Computed effects of replacements in a minibinder against a Nocardia glyoxalase family protein

The target is a glyoxalase/bleomycin resistance/dioxygenase family protein from Nocardia, or possibly one domain of it.

Target sequence: MPGPRFAFTKLLVNDLPAQFDFYSKVFGRVERTRYEFDDRRDPLAEIIMTSPDGTEQSLVLLHYKNRPAPAPGSAVIGFEVHGLDDIVRRAEQAGATVTEPPTTMTEIGIRVAFVADPEGHVLELFERL

Starting binder sequence: QLEDGVRIRVYRDAQGRRILSVSDLEGRLMARFVVINDDTLEEIENNGYEVDIDFLLEVLRRQ

Co-folded model of the target and the binder:
């Protein structure tokens, strides 16, 4: 009997199209599916994003249509990247704020940066050396 | 278990009927159903969608 599997994370967002555009442009996320539930007490829309090959766990963008998203920053979302300096530049050009510039952590063999997406969600970007 | 490559919308139409629509990722309509109750969908338009009733009912339960 398989044990529990970690399946997805949902980011609560205010501007669903703009946020999808950001993750698509910067991190190559692709739309796996989309739901729009208008006939409910709290109408919502969400985009299920995944890697281009479909093998990674989903990162979901969730928008409740009639209320603002809660303040971001309670969670940190990590992306392993190649070419950290280029990805950070691309994120900033797409509307992110660089909160901690690329730093080399030699003792553990990584480079790391932190950016906030256009709505303030915290992203930790790292590259293995 | 998850159906890839579709967009699902649940809404009420102008007549007050509860509608479940299925579109492709380009937004082209593939099928529409009237939600009669939690276990029953009535197909009202189908443009070549292979119906997976269990999946659609599961989507309704997510609400």
């Amino acid at each position: 009997m398989p044990g529990p599997r970690f399946a997805f994370t949902k980011l609560l967002v205010n501007d669903l199209p703009a946020q999808f555009d950001f993750y698509s442009k910067v991190f190559g996320r692709v739309e796996r599916t989309r739901y729009e539930f208008d006939d409910r007490r709290d109408p919502l829309a969400e985009i299920i994003m995944t890697s281009p090959d479909g093998t990674e766990q989903s990162l979901v963008l969730l928008h409740y249509k009639n209320r603002p998203a809660p303040a971001p920053g309670s969670a940190v979302i990590g992306f392993e990247v190649h070419g950290l300096d280029d990805i950070v530049r691309r994120a900033e050009q797409a509307g992110a704020t660089v909160t901690e510039p690329p730093t080399t952590m030699t003792e553990i063999g990584i480079r790391v940066a932190f950016v906030a997406d256009p709505e303030g969600h915290v992203l930790e970007l790292f590259e293995r050396l | 278990q998850l159906e890839d490559g579709v967009r699902i919308r649940v809404y009420r139409d102008a007549q007050g009927r509860r509608i479940l629509s299925v579109s492709d990722l380009e937004g082209r309509l593939m099928a529409r159903f009237v939600v009669i109750n939690d276990d029953t969908l009535e197909e009202i338009e189908n443009n070549g969608y292979e119906v997976d009733i269990d999946f659609l009912l599961e989507v309704l339960r997510r609400q």

All structures and binding effects described here are computed, and none has been measured.

The first variant, V6K, ranks about the same as the starting binder. Val6 lies in the binder's first strand and makes a backbone-to-backbone hydrogen bond with target Arg34, which lysine preserves. Such a bond does not involve the side chain, which may explain the tolerance. The starting binder remains the working design.

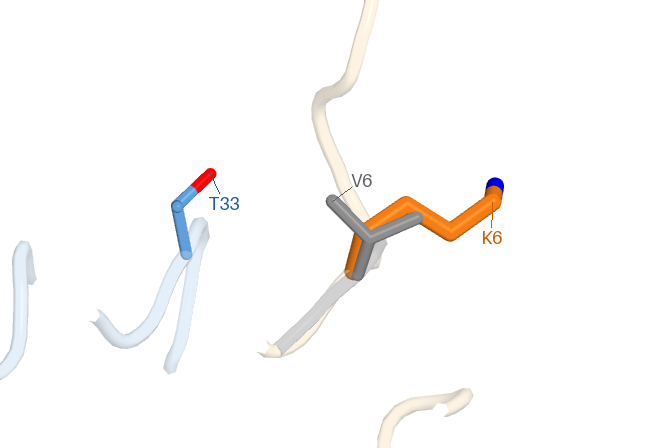
V6K near target Thr33, with the old side chain in gray, the new one in orange and target residues in blue. These views use one predicted model apiece and draw its polar contacts as dashes; some don't hold up in repeat predictions, and the text doesn't count them.

E3S/V6K/R62M outperforms the working design in silico. Loop residue Glu3 only grazes target Thr33, whereas Ser3 packs against it and forms a hydrogen bond involving the backbone. In the binder's helix, Arg62 gives up a hydrogen bond to target Tyr35, and Met62 lies against both Tyr35 and Phe37. A flexible, nonpolar side chain plausibly suits these aromatic rings. Since V6K alone is neutral, the other replacements are the likelier contributors, though neither is isolated. All three are carried forward.

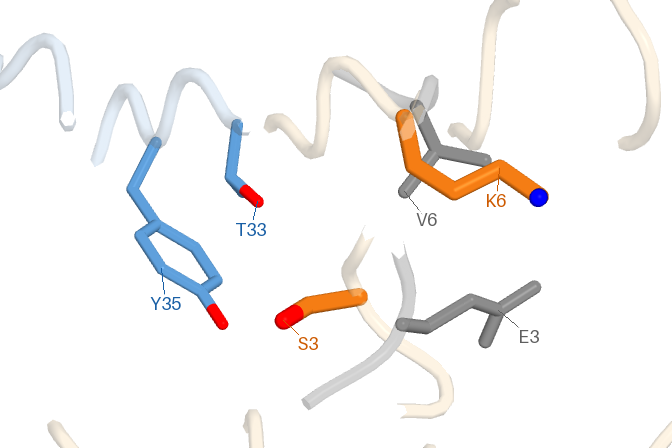
V6K and E3S with target Thr33 and Tyr35.

I8L is predicted to improve binding and joins the working design. Both isomers, in the first strand, pair their backbone with target Arg34 and Glu36 and pack against Tyr35. Elsewhere, binder Gln63 gains a hydrogen bond to the backbone of target Asp39, while binder Ser3 loses its packing on target Thr33. Leucine branches farther from the backbone and may fit the ring better, although its contact partners are unchanged.

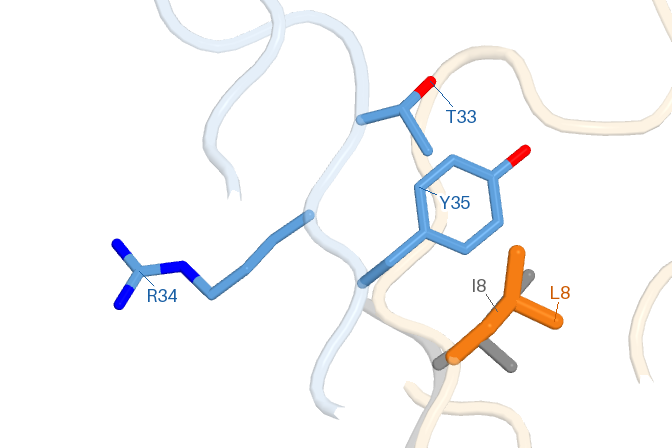
I8L with target Thr33, Arg34 and Tyr35.

With K6Y/F55A, the modelled interaction gets weaker. Tyr6 keeps the pairing with target Arg34 and adds a backbone hydrogen bond with Thr33. Binder Ser3 gains a bond to target Tyr35, but the bond from binder Gln63 to target Asp39 disappears. Helix position 55 has no lasting target contact as either residue, so removing its large ring may instead disturb the binder's own packing.

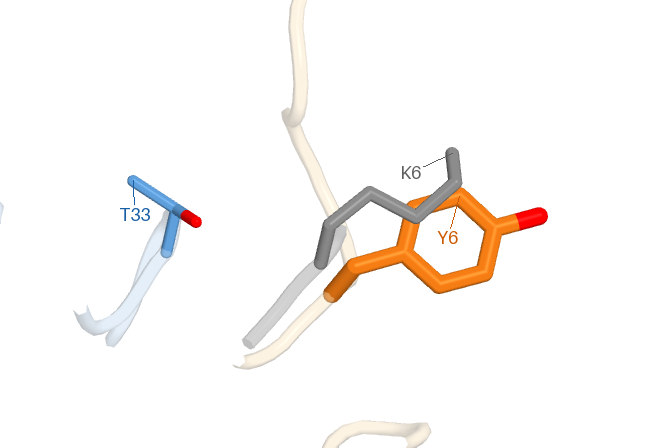
K6Y beside target Thr33.

Y11K/L25H underperforms in silico. Strand position 11 only brushes target Asp38 and Asp39, even with lysine's complementary charge. Loop residue Leu25 rests against target Glu31, and histidine loses that contact. The binder also shifts. Its Ser3 and Asp4 lose their hold on target Thr33 and Arg32, including a salt bridge to the latter. New contacts from binder Lys6, Arg9 and Val10 to target Thr33, Glu36 and Tyr35, respectively, apparently do not compensate.

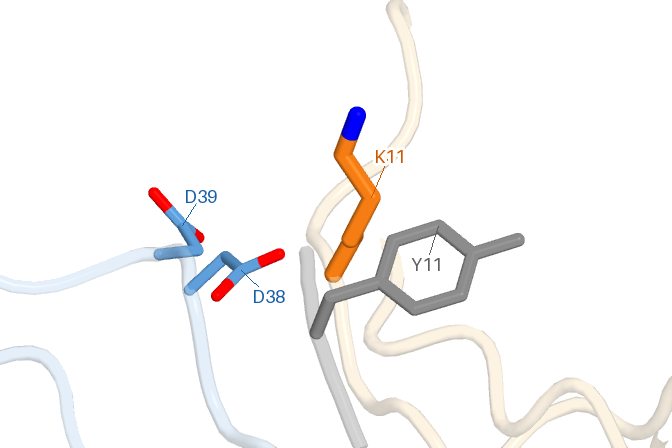
Y11K with target Asp38 and Asp39, the old binder laid onto the new pose.

S3W/R9H/L25M ranks worse than the working design. Trp3 retains the backbone hydrogen bond with target Thr33, and Met25 still lies against target Glu31. In the first strand, His9 packs on target Glu36 as Arg9 does, but the salt bridge to Asp38 becomes a hydrogen bond. Binder Gln63 also loses its bond to target Asp39. Placing a mostly neutral histidine beside two acids is a plausible cost.

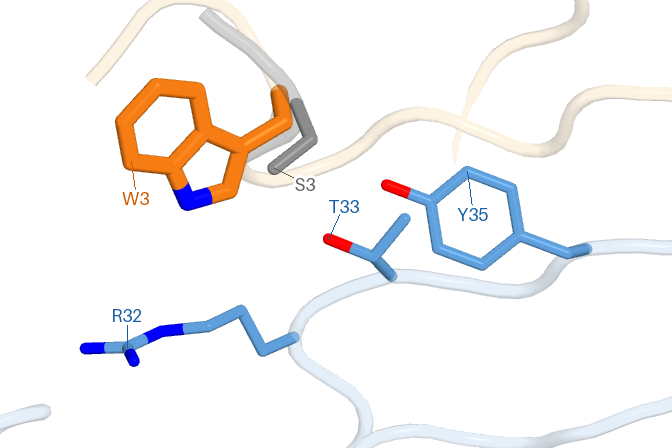
S3W with target Arg32, Thr33 and Tyr35.

L8R/R9M is predicted to impair binding severely, and no reliable bound arrangement emerges. The variant puts a charge where binder Leu8 meets the ring of target Tyr35, and removes the charge with which binder Arg9 pairs with target Asp38. Reversing this nonpolar and charged pattern probably mismatches both sites.

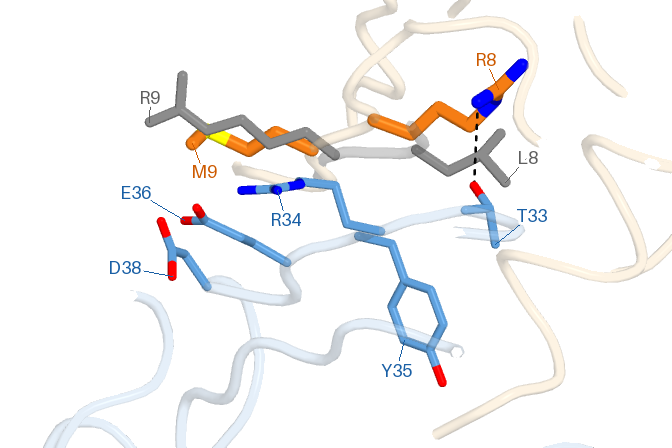
L8R and R9M with target Thr33, Arg34, Tyr35, Glu36 and Asp38.

R7V/Y11F ranks far worse, and the model cannot place the binder with confidence. In the working design, strand residue Arg7 forms a salt bridge with target Glu31 and packs along Arg34 despite their like charges. Valine has neither the charge nor the reach for this. Binder Tyr11 loses only a hydroxyl at the margin of the interface, so R7V is the likelier cause.

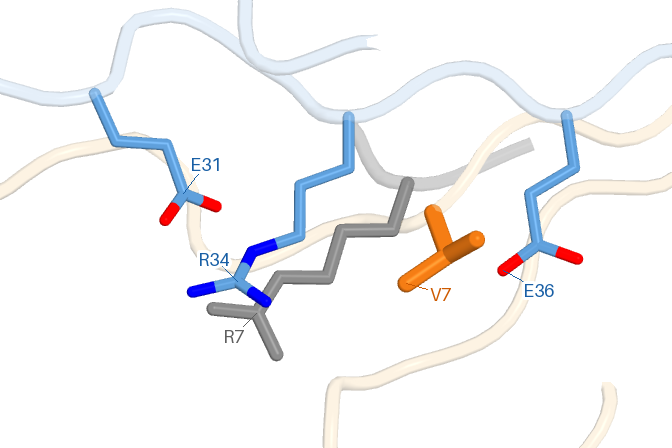
R7V with target Glu31, Arg34 and Glu36.

K6F/M62R weakens the modelled interaction. Phe6 keeps its backbone pairing and adds packing on target Thr33 and Tyr35, while binder Leu8 reaches target Phe37. The restored Arg62, however, makes no stable target contact, leaving Tyr35 and Phe37 without the methionine's cover. Binder Ser3 and Gln63 also lose their hydrogen bonds to the target. The result is consistent with a preference for methionine at position 62, without proving it.

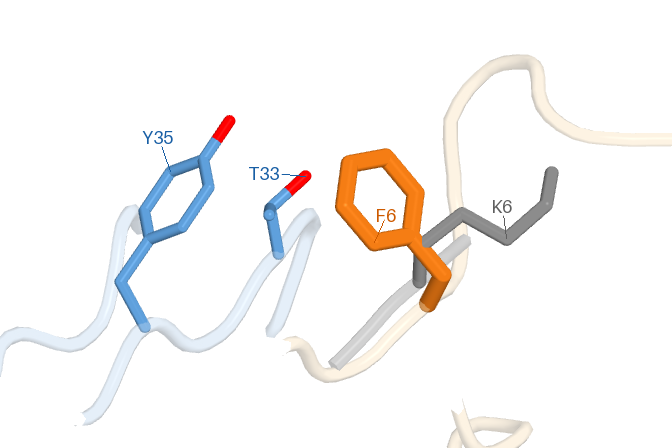
K6F with target Thr33 and Tyr35.

R18K/E58R ranks better, and both replacements enter the working design. Lys18, in the second strand, keeps arginine's packing and salt bridge with target Asp39. Helix position 58 has no persistent target contact before or after. Binder Ser3 regains its packing on target Thr33, and binder Gln63 loses its bond to target Asp39. These contacts do not readily explain the gain, though a more positive binder may suit the target's acidic Glu36, Asp38 and Asp39.

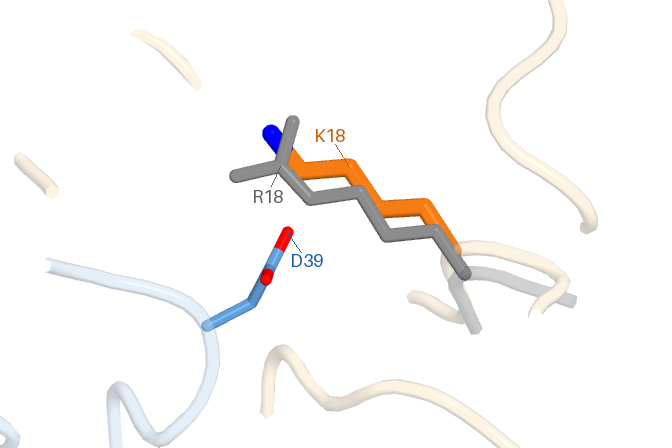
R18K beside target Asp39.

With S23R/M30L, the modelled interaction gets stronger, and the pair is carried forward. The positions lie in the binder's second and third strands, and neither the old nor the new residues make sustained contact with the target. Any benefit is presumably indirect, perhaps through the packing of the binder's sheet or its overall charge.

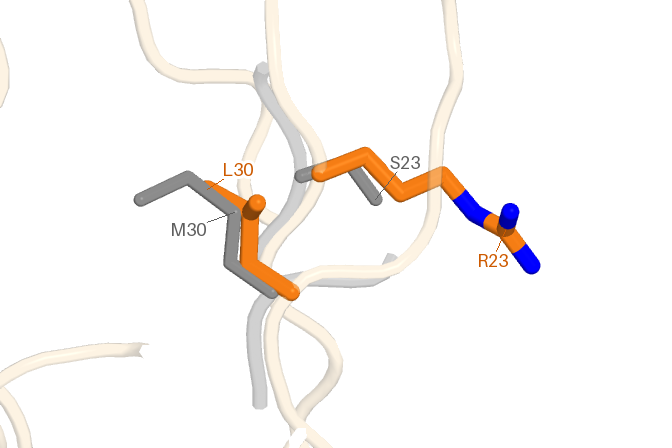
S23R and M30L, with no target residue close enough to be drawn.

L8V underperforms by a wide margin in silico. Val8 still pairs with target Arg34 and Glu36 and touches Tyr35, but binder Val59 loses its packing on that tyrosine. Valine is one carbon smaller than both leucine and the original isoleucine. This single replacement suggests that position 8 needs enough bulk to hold a nonpolar cluster together around the ring.

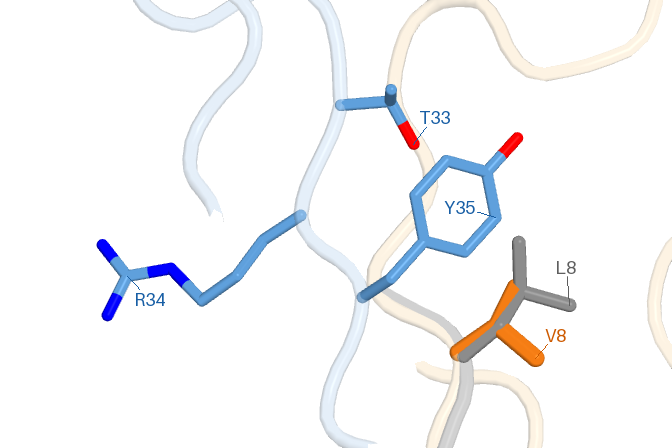
L8V with target Thr33, Arg34 and Tyr35.

V10Y/V59I is predicted to impair binding greatly. Strand residue Val10 pairs its backbone with target Glu36, Asp38 and Asp39 and packs on Phe37. Tyr10 keeps most of this, but trades the backbone pairing with Asp39 for packing and another hydrogen bond to it. Helix residue Ile59 touches target Tyr35 and Phe37 as valine does. Binder Met62 loses both rings, however, and binder Lys18 loses its salt bridge to target Asp39. The two larger side chains may crowd out their neighbours.

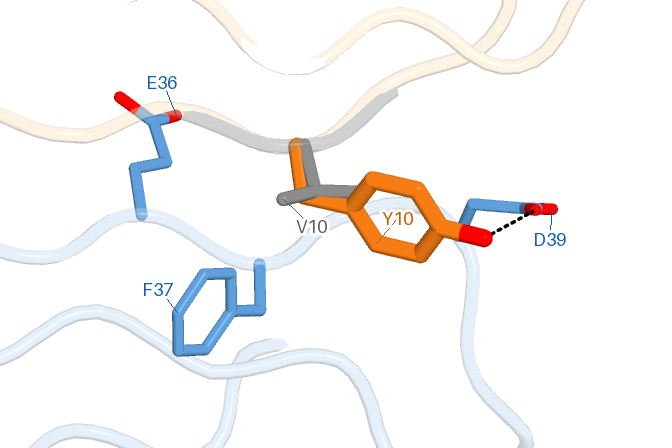
V10Y with target Glu36, Phe37 and Asp39.

K6E/R7W makes the modelled interaction much weaker. Glu6 preserves the backbone bond with target Arg34. Trp7 packs on target Arg34 and Glu36 but cannot form the salt bridge to Glu31, and a new bridge from binder Arg9 to target Glu36 does not rescue the variant. The lost ion pair and the more negative strand may both contribute.

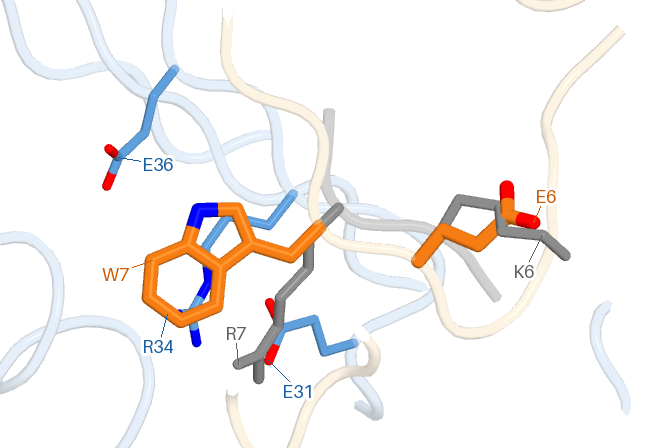
R7W and K6E with target Glu31, Arg34 and Glu36.

L8T/L25I ranks far below the working design. Thr8 maintains the backbone pairing but no longer packs on target Tyr35, whereas Ile25 keeps leucine's contact with target Glu31. Binder Lys6 gains a backbone hydrogen bond with target Thr33, and binder Arg9 a salt bridge with target Glu36. Together with L8V, this points to the small, and here polar, residue at position 8 as the probable cause.

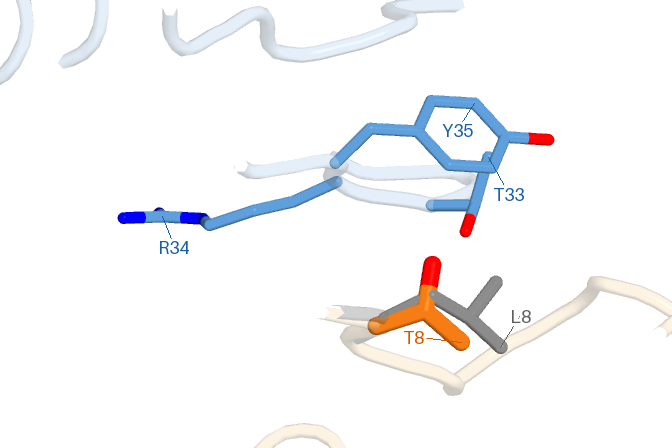
L8T with target Thr33, Arg34 and Tyr35.

S3T/R7K/R12M underperforms markedly in silico and yields no dependable model of the complex. Threonine adds a methyl group where binder Ser3 meets target Thr33. Lys7 keeps the charge that pairs with target Glu31 but lacks arginine's broad guanidinium group. Met12, in the first strand, cannot reproduce the salt bridge from Arg12 to target Asp39. Their separate effects cannot be resolved.

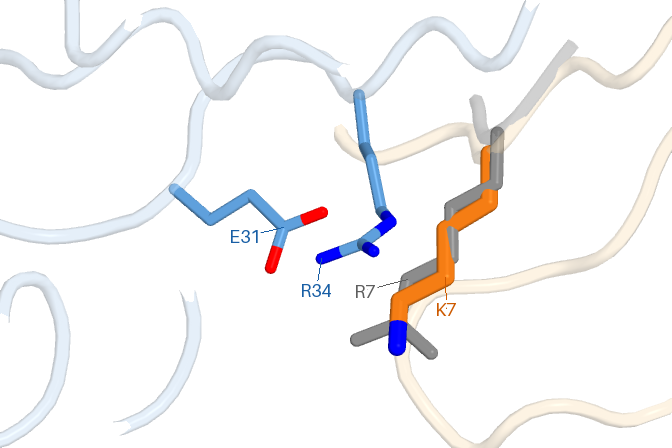
R7K with target Glu31 and Arg34.

D4Q/R7H is predicted to impair binding. Loop residue Gln4 packs on target Arg32 as Asp4 does. His7 lies against target Arg34 and Glu36 and hydrogen-bonds to the latter, and binder Ser3 gains a bond to target Thr33. The salt bridge to target Glu31 is lost, however, which may outweigh the new neutral bonds.

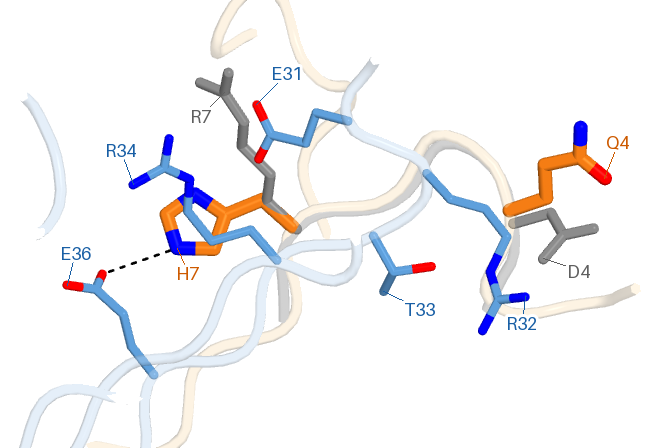
R7H and D4Q with target Glu31, Arg32, Thr33, Arg34 and Glu36.

G5L ranks much worse. Leu5 retains glycine's backbone hydrogen bond with target Arg32, so the contacts do not account for the drop. Glycine can adopt backbone angles that are unfavorable for other residues, and the loop leading into the binder's first strand may depend on them.

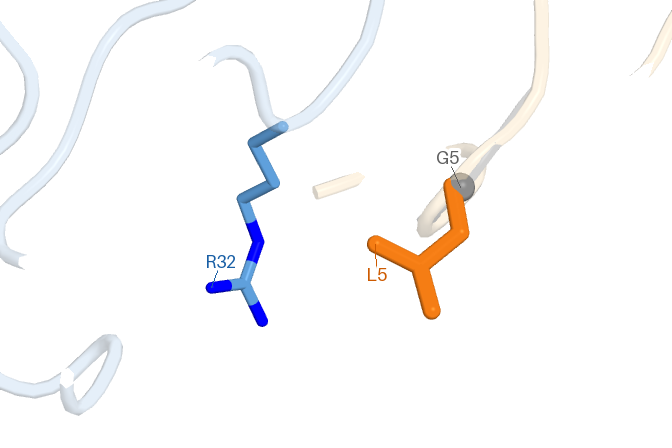
G5L beside target Arg32.

With D4E/R7M/V10P, the modelled interaction gets far weaker, and the binder's position becomes uncertain. Glu4 lengthens the side chain beside target Arg32, and Met7 removes the charge facing target Glu31. Pro10 has no backbone amide hydrogen to donate, so it probably disrupts the pairing that valine makes with target Glu36, Asp38 and Asp39.

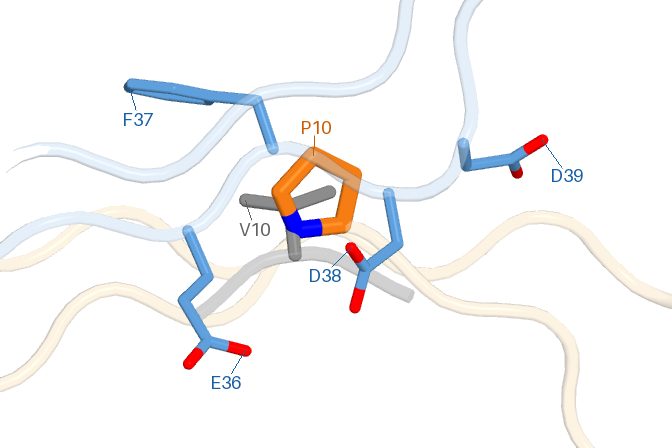
V10P with target Glu36, Phe37, Asp38 and Asp39.

The best design overall is the working design reached with S23R/M30L, which carries E3S/V6K/I8L/R18K/S23R/M30L/E58R/R62M. It ranks far better than the starting binder, and its interface is predicted with confidence.

Final binder sequence: QLSDGKRLRVYRDAQGRKILSVRDLEGRLLARFVVINDDTLEEIENNGYEVDIDFLLRVLRMQ

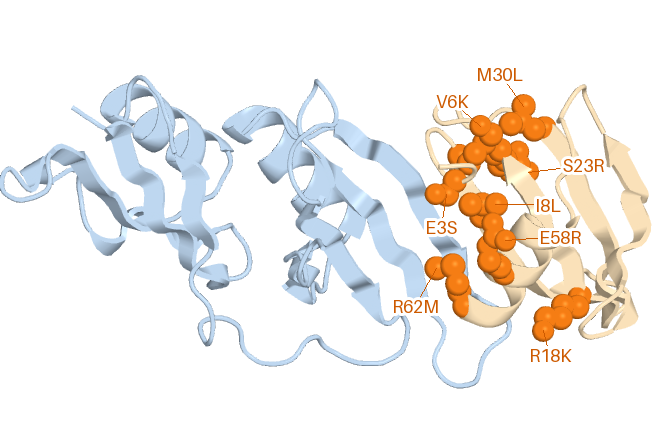
The final complex, with the target in pale blue, the binder in pale orange and side chains that differ from the start as orange spheres.

The predictions favor a binder that pairs its backbone with the target's stretch from Arg32 to Asp39, using binder positions 5, 6, 8 and 10. Around target Tyr35 and Phe37, they favor a closely fitted nonpolar cluster of binder Leu8, Val10, Val59 and Met62. The clearest evidence is at position 8, where leucine outranks both isoleucine and valine. Glycine is preferred to leucine at position 5, while position 6 accepts valine or lysine. Binder Ser3 and Leu25 supply peripheral contacts with target Thr33 and Glu31.

The target's acidic residues appear to call for positive partners: binder Arg7 for target Glu31, binder Arg9 for target Asp38, and binder Arg12 and Lys18 for target Asp39. Every variant that replaces Arg7, Arg9 or Arg12 ranks worse, although each also carries other replacements. The predictions argue against removing those arginines, placing a small or polar residue at position 8, enlarging positions 10 and 59 together, or putting proline in the pairing strand. Added contacts tend not to help when they come at the expense of an existing salt bridge or the packing on the target's two aromatic rings.